Mutational analysis of a nanobody against an AraC/XylS-type helix-turn-helix domain

A phenylalanine projecting from a helix is the most distinctive residue of the site studied here, on an HTH araC/xylS-type domain-containing protein from Streptomyces minutiscleroticus. The binder was a nanobody, numbered sequentially along its chain. No experimental measurements were used, and all structures and binding effects are computational predictions.

Target sequence: MHELHADLSRPWTVDELPRKAGMSRSAFAALFKERTGETPLGYLTAWRMYRAKVLLRDTPLSVQEIAVRVGYDTGTALSRAFSKKEGVSPGAWRNLTHETTRRSSA

Starting binder: QVQLVESGGGLVQAGGSLRLSCAASGYTYRIFAMGWFRQAPGKEREGVAAMVTFDGFELYADSVKGRFTISRDKGKNTVYLQMDSLKPEDTATYYCAAELAGPGDSLDEHWGQGTQVTVSS

A model of the two together, with the target as the first chain:
């Protein structure tokens, strides 16, 4: 019964060793931007939206259920991020996807 | 608290190979990315290779593409750098780094102590 709690809320410090003059504080940011054109957080957000779209397309899960699965606290938080990224709400996106898959009925 | 321990550095002749490893320990969960950076004396640190842990996406500097391969043992939070066709220009201190996804949208970088790689001509 003693598996370590995953304390995801625990604050992390930026005072890490070794720290030397001239070292970049954001070394991953430079590499990500150079190779992908995105920040690390931007990459993470894009991955979460991709997962959300798969779940919206392939499952009947509610927006709130999807939010938790992809790493948001609430459906409102997912909807805000999704609408900012995709231009439409998750529910609207789901409906458009289902209209596209009806093409076989023609 | 978080510790990254590099191993596998050493002296090798040009054309040779080395494999670096980096073991993460302490309180590390939700590691977003792990990677390798290097710094030669008198030069700025540069990124070499990185892997995003949740999808396996690999990033490489142009100078090492086709020669270096990053890989991961997710059961042990260990990342590896296979370095083939080594050149004297690859001589540097190689650092392992990890990017952790913390609460509040923070990403925190942690660094190892470094391991020396020397490639003789």
């Amino acid at each position: 019964m003693h598996e370590l709690h995953a304390d995801l809320s625990r604050p992390w410090t930026v005072d890490e060793l070794p720290r030397k003059a001239g070292m970049s504080r954001s070394a991953f940011a430079a590499l990500f931007k150079e190779r992908t054109g995105e920040t690390p957080l931007g990459y993470l957000t894009a991955w979460r939206m991709y997962r959300a779209k798969v779940l919206l397309r392939d499952t009947p899960l509610s927006v709130q259920e999807i939010a938790v699965r992809v790493g948001y606290d609430t459906g409102t938080a997912l909807s805000r991020a999704f609408s900012k990224k995709e231009g439409v709400s998750p529910g609207a996106w789901r409906n458009l996807t289902h209209e596209t898959t009806r093409r076989s009925s023609a | 608290q978080v510790q990254l321990v590099e191993s596998g550095g050493g002296l090798v002749q040009a054309g040779g190979s080395l494999r670096l490893s980096c073991a993460a320990s302490g309180y590390t969960y939700r590691i977003f990315a792990m990677g390798w950076f290097r710094q030669a004396p008198g030069k700025e640190r540069e990124g070499v290779a990185a892997m995003v842990t949740f999808d396996g996406f690999e990033l490489y500097a142009d100078s090492v593409k086709g020669r270096f391969t990053i890989s991961r043992d997710k059961g042990k939070n260990t990342v590896y750098l296979q370095m083939d066709s080594l050149k004297p220009e690859d001589t540097a201190t190689y650092y392992c780094a990890a990017e952790l996804a913390g609460p509040g949208d923070s990403l925190d970088e942690h660094w190892g102590q470094g391991t020396q790689v020397t490639v003789s001509s």

In the starting model, that phenylalanine, target F28, was surrounded by binder A33, F37, A50, A97 and E99. CDR1 and CDR2 covered a neighbouring helical surface that included target F32, Y43, L44 and W47, while CDR3 reached target P40 and L41. Each mutant was made from, and compared with, the best design at that point, termed the template.

(1) With G to L at position 35, in CDR1, predicted affinity sank below that of the template. The glycine had only grazed target F28, and the mutant could not be placed reliably on the target. The space beside the ring probably could not accommodate a leucine.

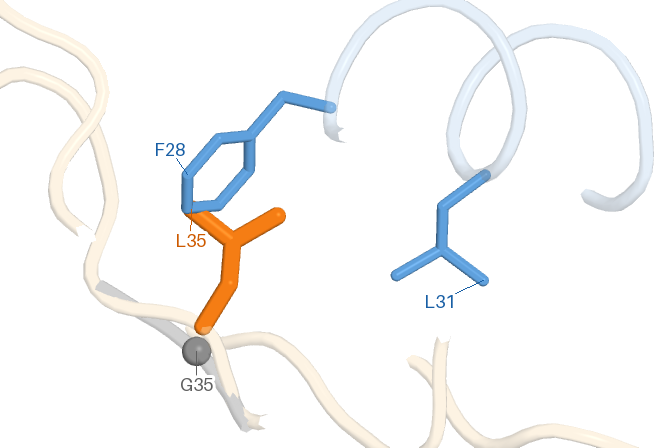
G to L at position 35, overlaid on the template pose near target F28 and L31, with the old side chain gray, the new one orange and target residues blue. Dashes in these pictures mark polar contacts in a single prediction; the text goes by what most predictions agree on, which may be fewer bonds.

(2) With A to P at position 97, in CDR3, the binder's modelled hold was stronger, and this mutant became the template. Both residues lay against target F28, but the pose shifted. Binder E99 gained a hydrogen bond to target S26 and binder A101 reached target L44, while binder A33 and E109 lost contact with F28. Proline may have helped by reseating the loop.

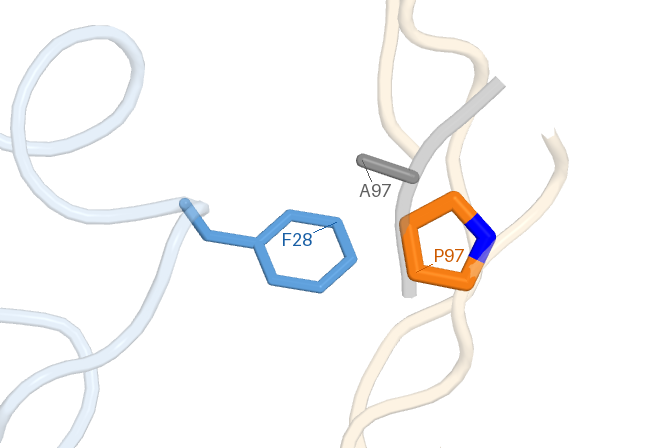
A to P at position 97, beside target F28.

(3) For R to D at position 30, in CDR1, the computed outcome was about flat, and the template was retained. The arginine had no stable partner, whereas the aspartate formed a hydrogen bond to target W47 and a salt bridge with target R51. The pose also moved, separating binder F32, V52 and F54 from target P40, Y43 and L44, respectively, which may have cancelled the gain.

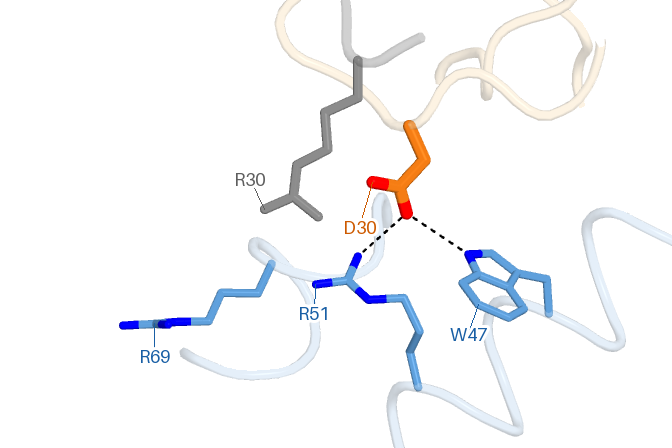
R to D at position 30, with target W47, R51 and R69.

(4) After D to E at position 105, in CDR3, predicted binding was on par with the template, which was kept. The aspartate had rested on target L41 and hydrogen-bonded to target T45 and Y72. Glutamate preserved only the L41 contact, together with the negative charge, suggesting that those hydrogen bonds were dispensable.

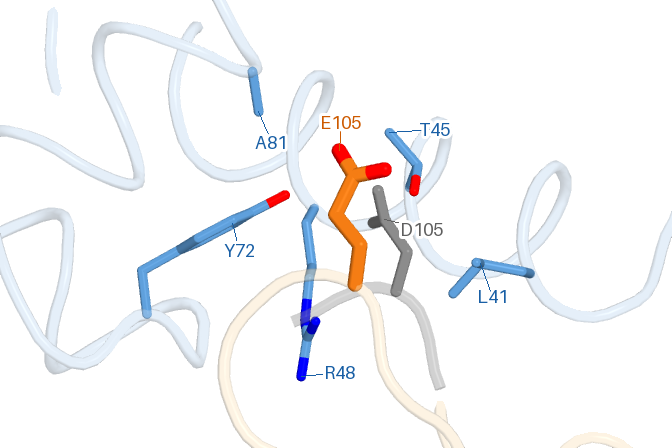
D to E at position 105, with target L41, T45, R48, Y72 and A81.

(5) With F to T at position 54, in CDR2, expected affinity fell far below the template's. The phenylalanine had lain against target L44 and W47, and no dependable binding mode emerged without it. A small polar threonine presumably could not cover this broad hydrophobic surface.

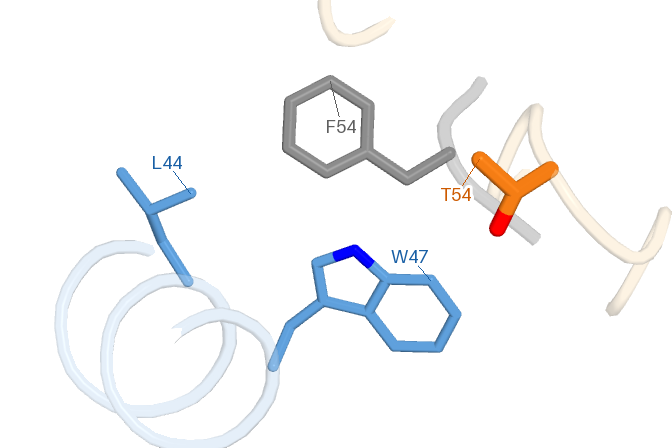
F to T at position 54, overlaid on the template pose near target L44 and W47.

(6) When A to L at position 50, in CDR2, was combined with P to I at position 97, the modelled hold was weaker. Both new residues still touched target F28, and the leucine also reached target L31. However, the pose shifted, binder L59 left L31, and binder E99 lost its bond to target S26. The added bulk may have crowded F28, although neither mutation was tested alone.

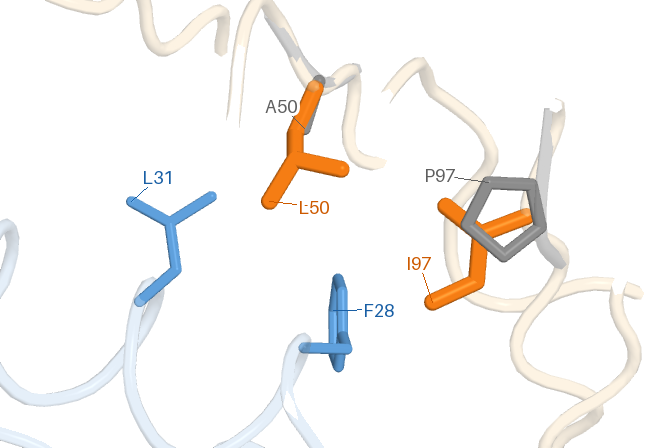
A to L at position 50 and P to I at position 97, with the old binder overlaid on the new pose near target F28 and L31.

(7) For G to Q at position 104 together with E to V at position 109, both in CDR3, the computed outcome was strongly negative, and the complex was poorly defined. The glycine backbone had hydrogen-bonded to target R48 and the backbone of target G71, and the glutamate to the backbone of target A27. Glutamine may have distorted the loop, and a valine side chain cannot hydrogen-bond, but these effects could not be separated.

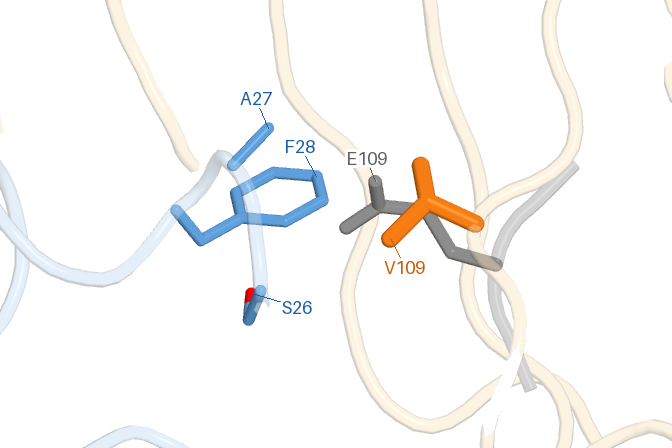
E to V at position 109, overlaid on the template pose near target S26, A27 and F28.

(8) After F to R at position 54, predicted binding was far worse than the template's. A ring that had covered target L44 and W47 gave way to a flexible, charged chain, and no credible pose remained. Since arginine is long and threonine short, the position seemed to need hydrophobic or aromatic character rather than size alone.

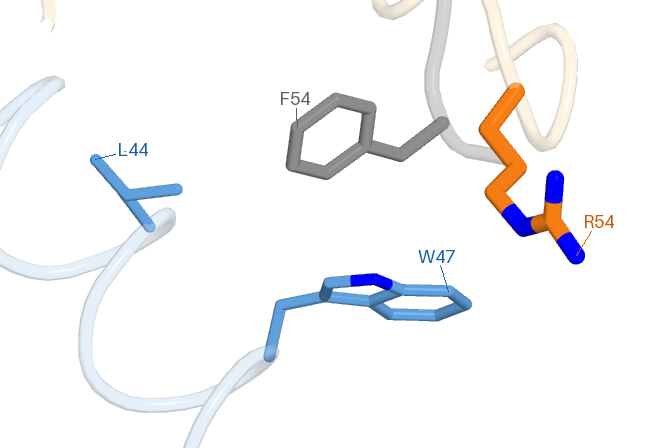
F to R at position 54, overlaid on the template pose near target L44 and W47.

(9) With V to Y at position 52, in CDR2, predicted affinity dropped far below the template's. The valine had nestled against target F32 and Y43, whereas the mutant's position on the target was uncertain. There was probably no room for another ring between these aromatic residues.

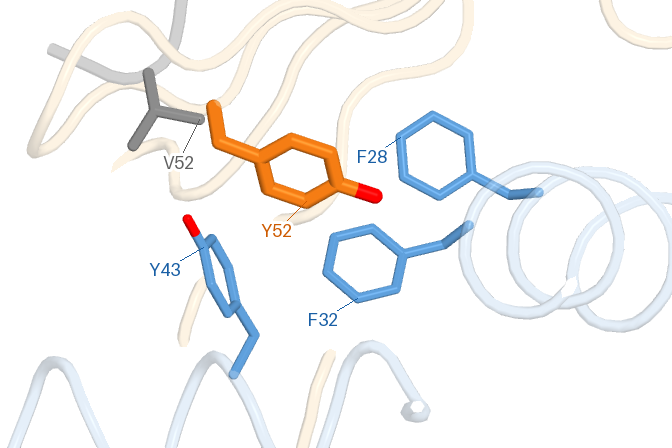
V to Y at position 52, with target F28, F32 and Y43.

(10) With L to Y at position 59, in CDR2, the modelled hold was much weaker, and no convincing complex formed. The leucine had contacted target L31, F32 and R35. Tyrosine may have pushed its polar hydroxyl into this largely nonpolar patch.

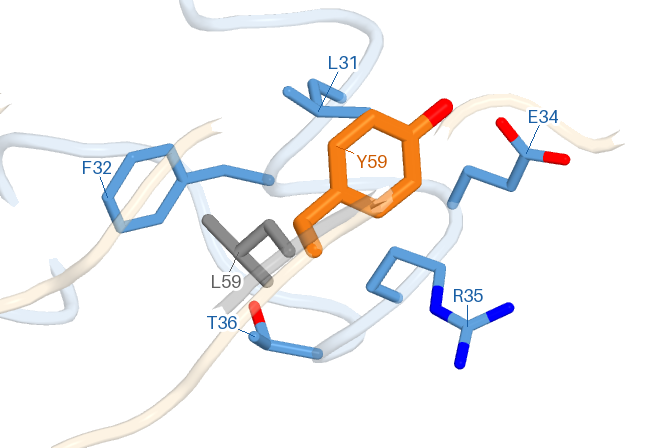
L to Y at position 59, overlaid on the template pose near target L31, F32, E34, R35 and T36.

(11) For F to L at position 57, in CDR2, together with S to R at position 106, in CDR3, the computed outcome was positive, and both were carried forward. Position 57 exchanged its contact with target T36 for one with target Y43. The serine had brushed target L41 and L44, but the arginine found no lasting partner, and binder D105 lost its bonds to target T45 and Y72. Better packing against Y43 was plausible, though neither mutation could be credited individually.

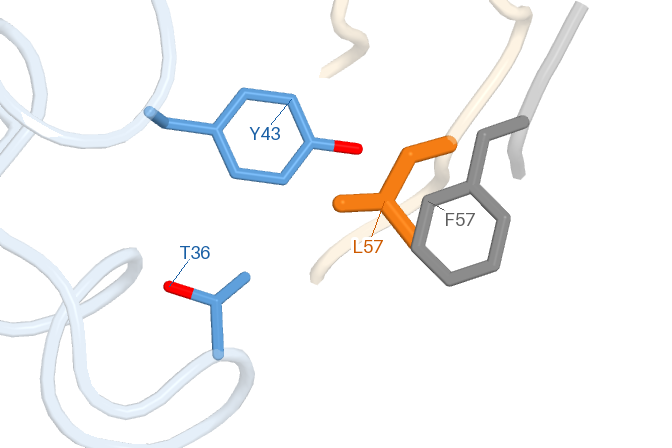
F to L at position 57, with target T36 and Y43.

(12) After L to P at position 59 with A to M at position 98, in CDR3, predicted binding was far worse than the template's, and the binder had no well-defined placement. Proline may have disrupted the strand that held leucine against target L31, F32 and R35. Alternatively, methionine may have been too large where alanine had just skimmed target F28.

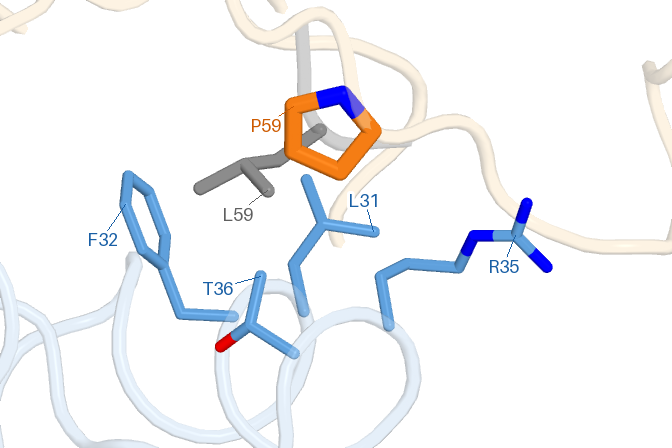
L to P at position 59, with target L31, F32, R35 and T36.

(13) With D to L at position 105, expected affinity sank far below the template's. Both residues touched target L41, so the contacts did not explain the loss. The earlier tolerance of glutamate suggested that negative charge mattered here.

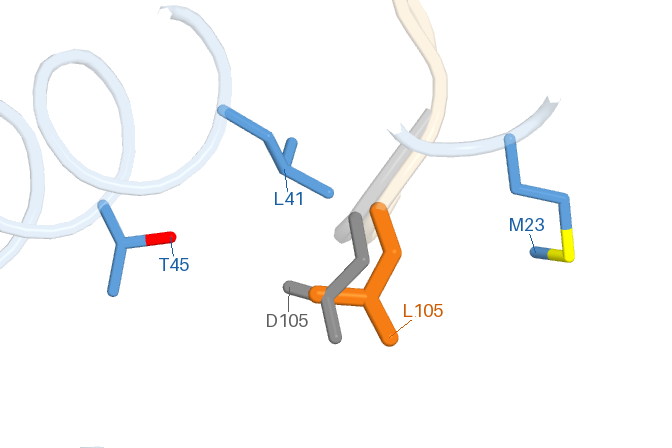
D to L at position 105, with target M23, L41 and T45.

(14) With L to F at position 59, the modelled hold was essentially unchanged, and the template stood. The ring kept the contacts with target L31 and R35 but not F32, while binder F37 and G47 gained contacts with target W12. This pointed to the hydroxyl as tyrosine's liability, although that mutation was made in an earlier template.

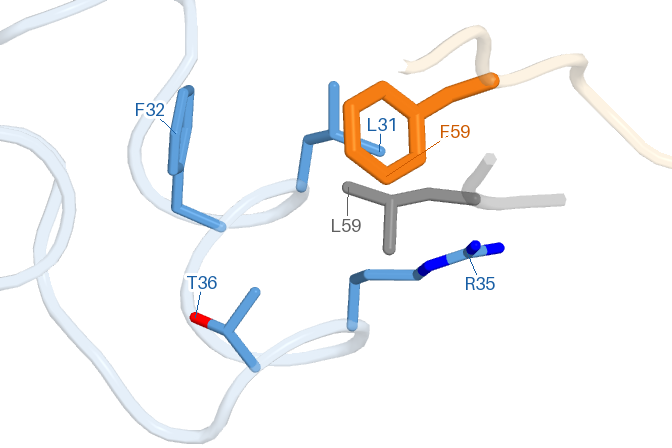
L to F at position 59, with target L31, F32, R35 and T36.

(15) For D to Y at position 105, the computed outcome was negative. Tyrosine retained the contact with target L41 and extended to target T45 and A81. The wider coverage evidently did not compensate for removing the aspartate, again consistent with a preference for an acid.

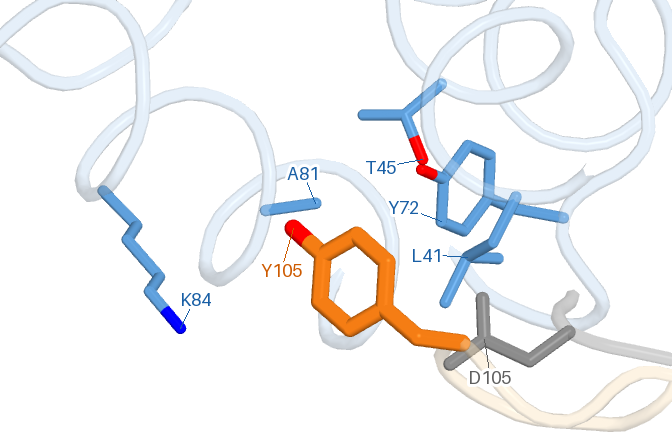
D to Y at position 105, with target L41, T45, Y72, A81 and K84.

(16) After E to L at position 99, in CDR3, predicted binding was better, and the mutant became the template. The glutamate had touched target F28 and hydrogen-bonded to target S26. Leucine gave up that bond but bridged target F28 and P40. Replacing a charge with a hydrocarbon between these nonpolar residues probably outweighed the lost bond.

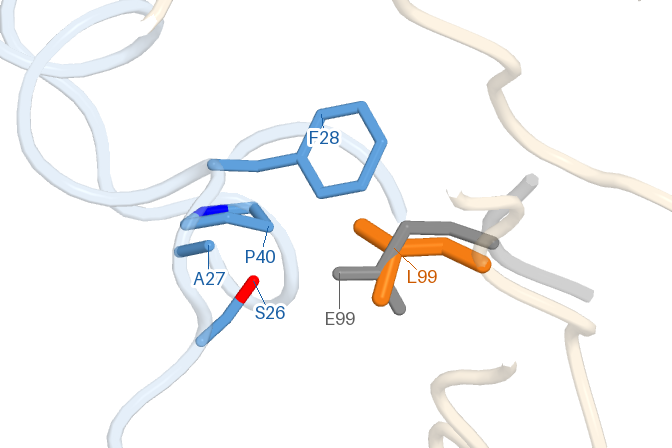
E to L at position 99, with target S26, A27, F28 and P40.

(17) With F to L at position 32, in CDR1, and D to P at position 105, predicted affinity fell below the template's. The phenylalanine had spanned target F32, P40, Y43 and L44, whereas leucine reached only L44 in a shifted pose. Proline still touched target L41 but removed the charge, so either mutation could have been responsible.

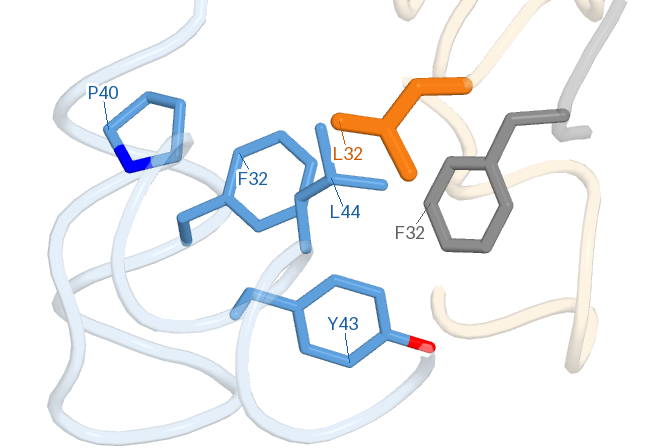
F to L at position 32, with target F32, P40, Y43 and L44.

(18) With P to A at position 97, a return to the starting residue, the modelled hold was about the same, and proline was retained. Either residue lay against target F28, and the nearby contacts rearranged only modestly. The earlier advantage of proline thus appeared to depend on the surrounding sequence.

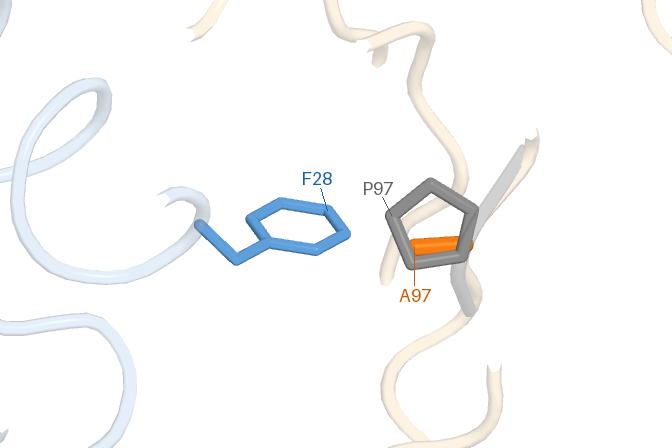
P to A at position 97, with the old binder overlaid on the new pose near target F28.

The best design was mutant 16, which combined F to L at position 57, A to P at 97, E to L at 99 and S to R at 106. It was predicted to bind far better than the starting nanobody, with an interface modelled at moderate confidence.

Final binder: QVQLVESGGGLVQAGGSLRLSCAASGYTYRIFAMGWFRQAPGKEREGVAAMVTFDGLELYADSVKGRFTISRDKGKNTVYLQMDSLKPEDTATYYCPALLAGPGDRLDEHWGQGTQVTVSS

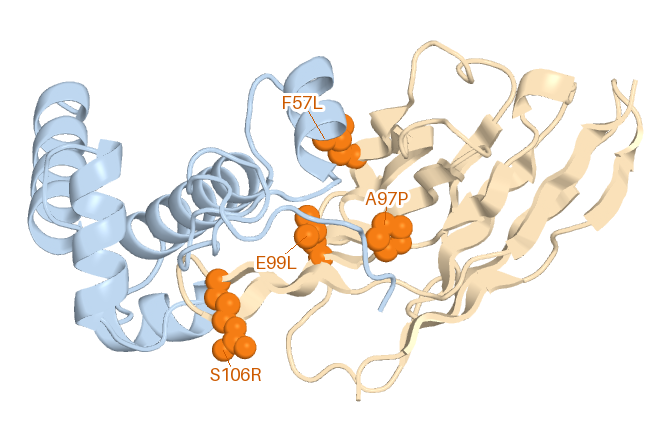
The final complex, with the target pale blue, the binder pale orange and side chains that differ from the start as orange spheres.

Overall, the predictions favored a close hydrophobic fit around target F28, with glycine at binder position 35, compact residues at 50 and 97, and leucine at 99 reaching target P40. Across target F32, Y43, L44 and W47, they favored phenylalanine at binder 54, valine at 52 and, less certainly, phenylalanine at 32 and leucine at 57. Target L31 and R35 accepted either leucine or phenylalanine at binder 59.

At the margins, the predictions favored an acidic residue at binder 105. They also supported keeping binder G104 and E109, which hydrogen-bonded to target R48, G71 and A27, although these were only mutated together. The changes to avoid were added bulk at positions 35 and 52, polar or charged replacements at 54, tyrosine at 59 and loss of the acid at 105.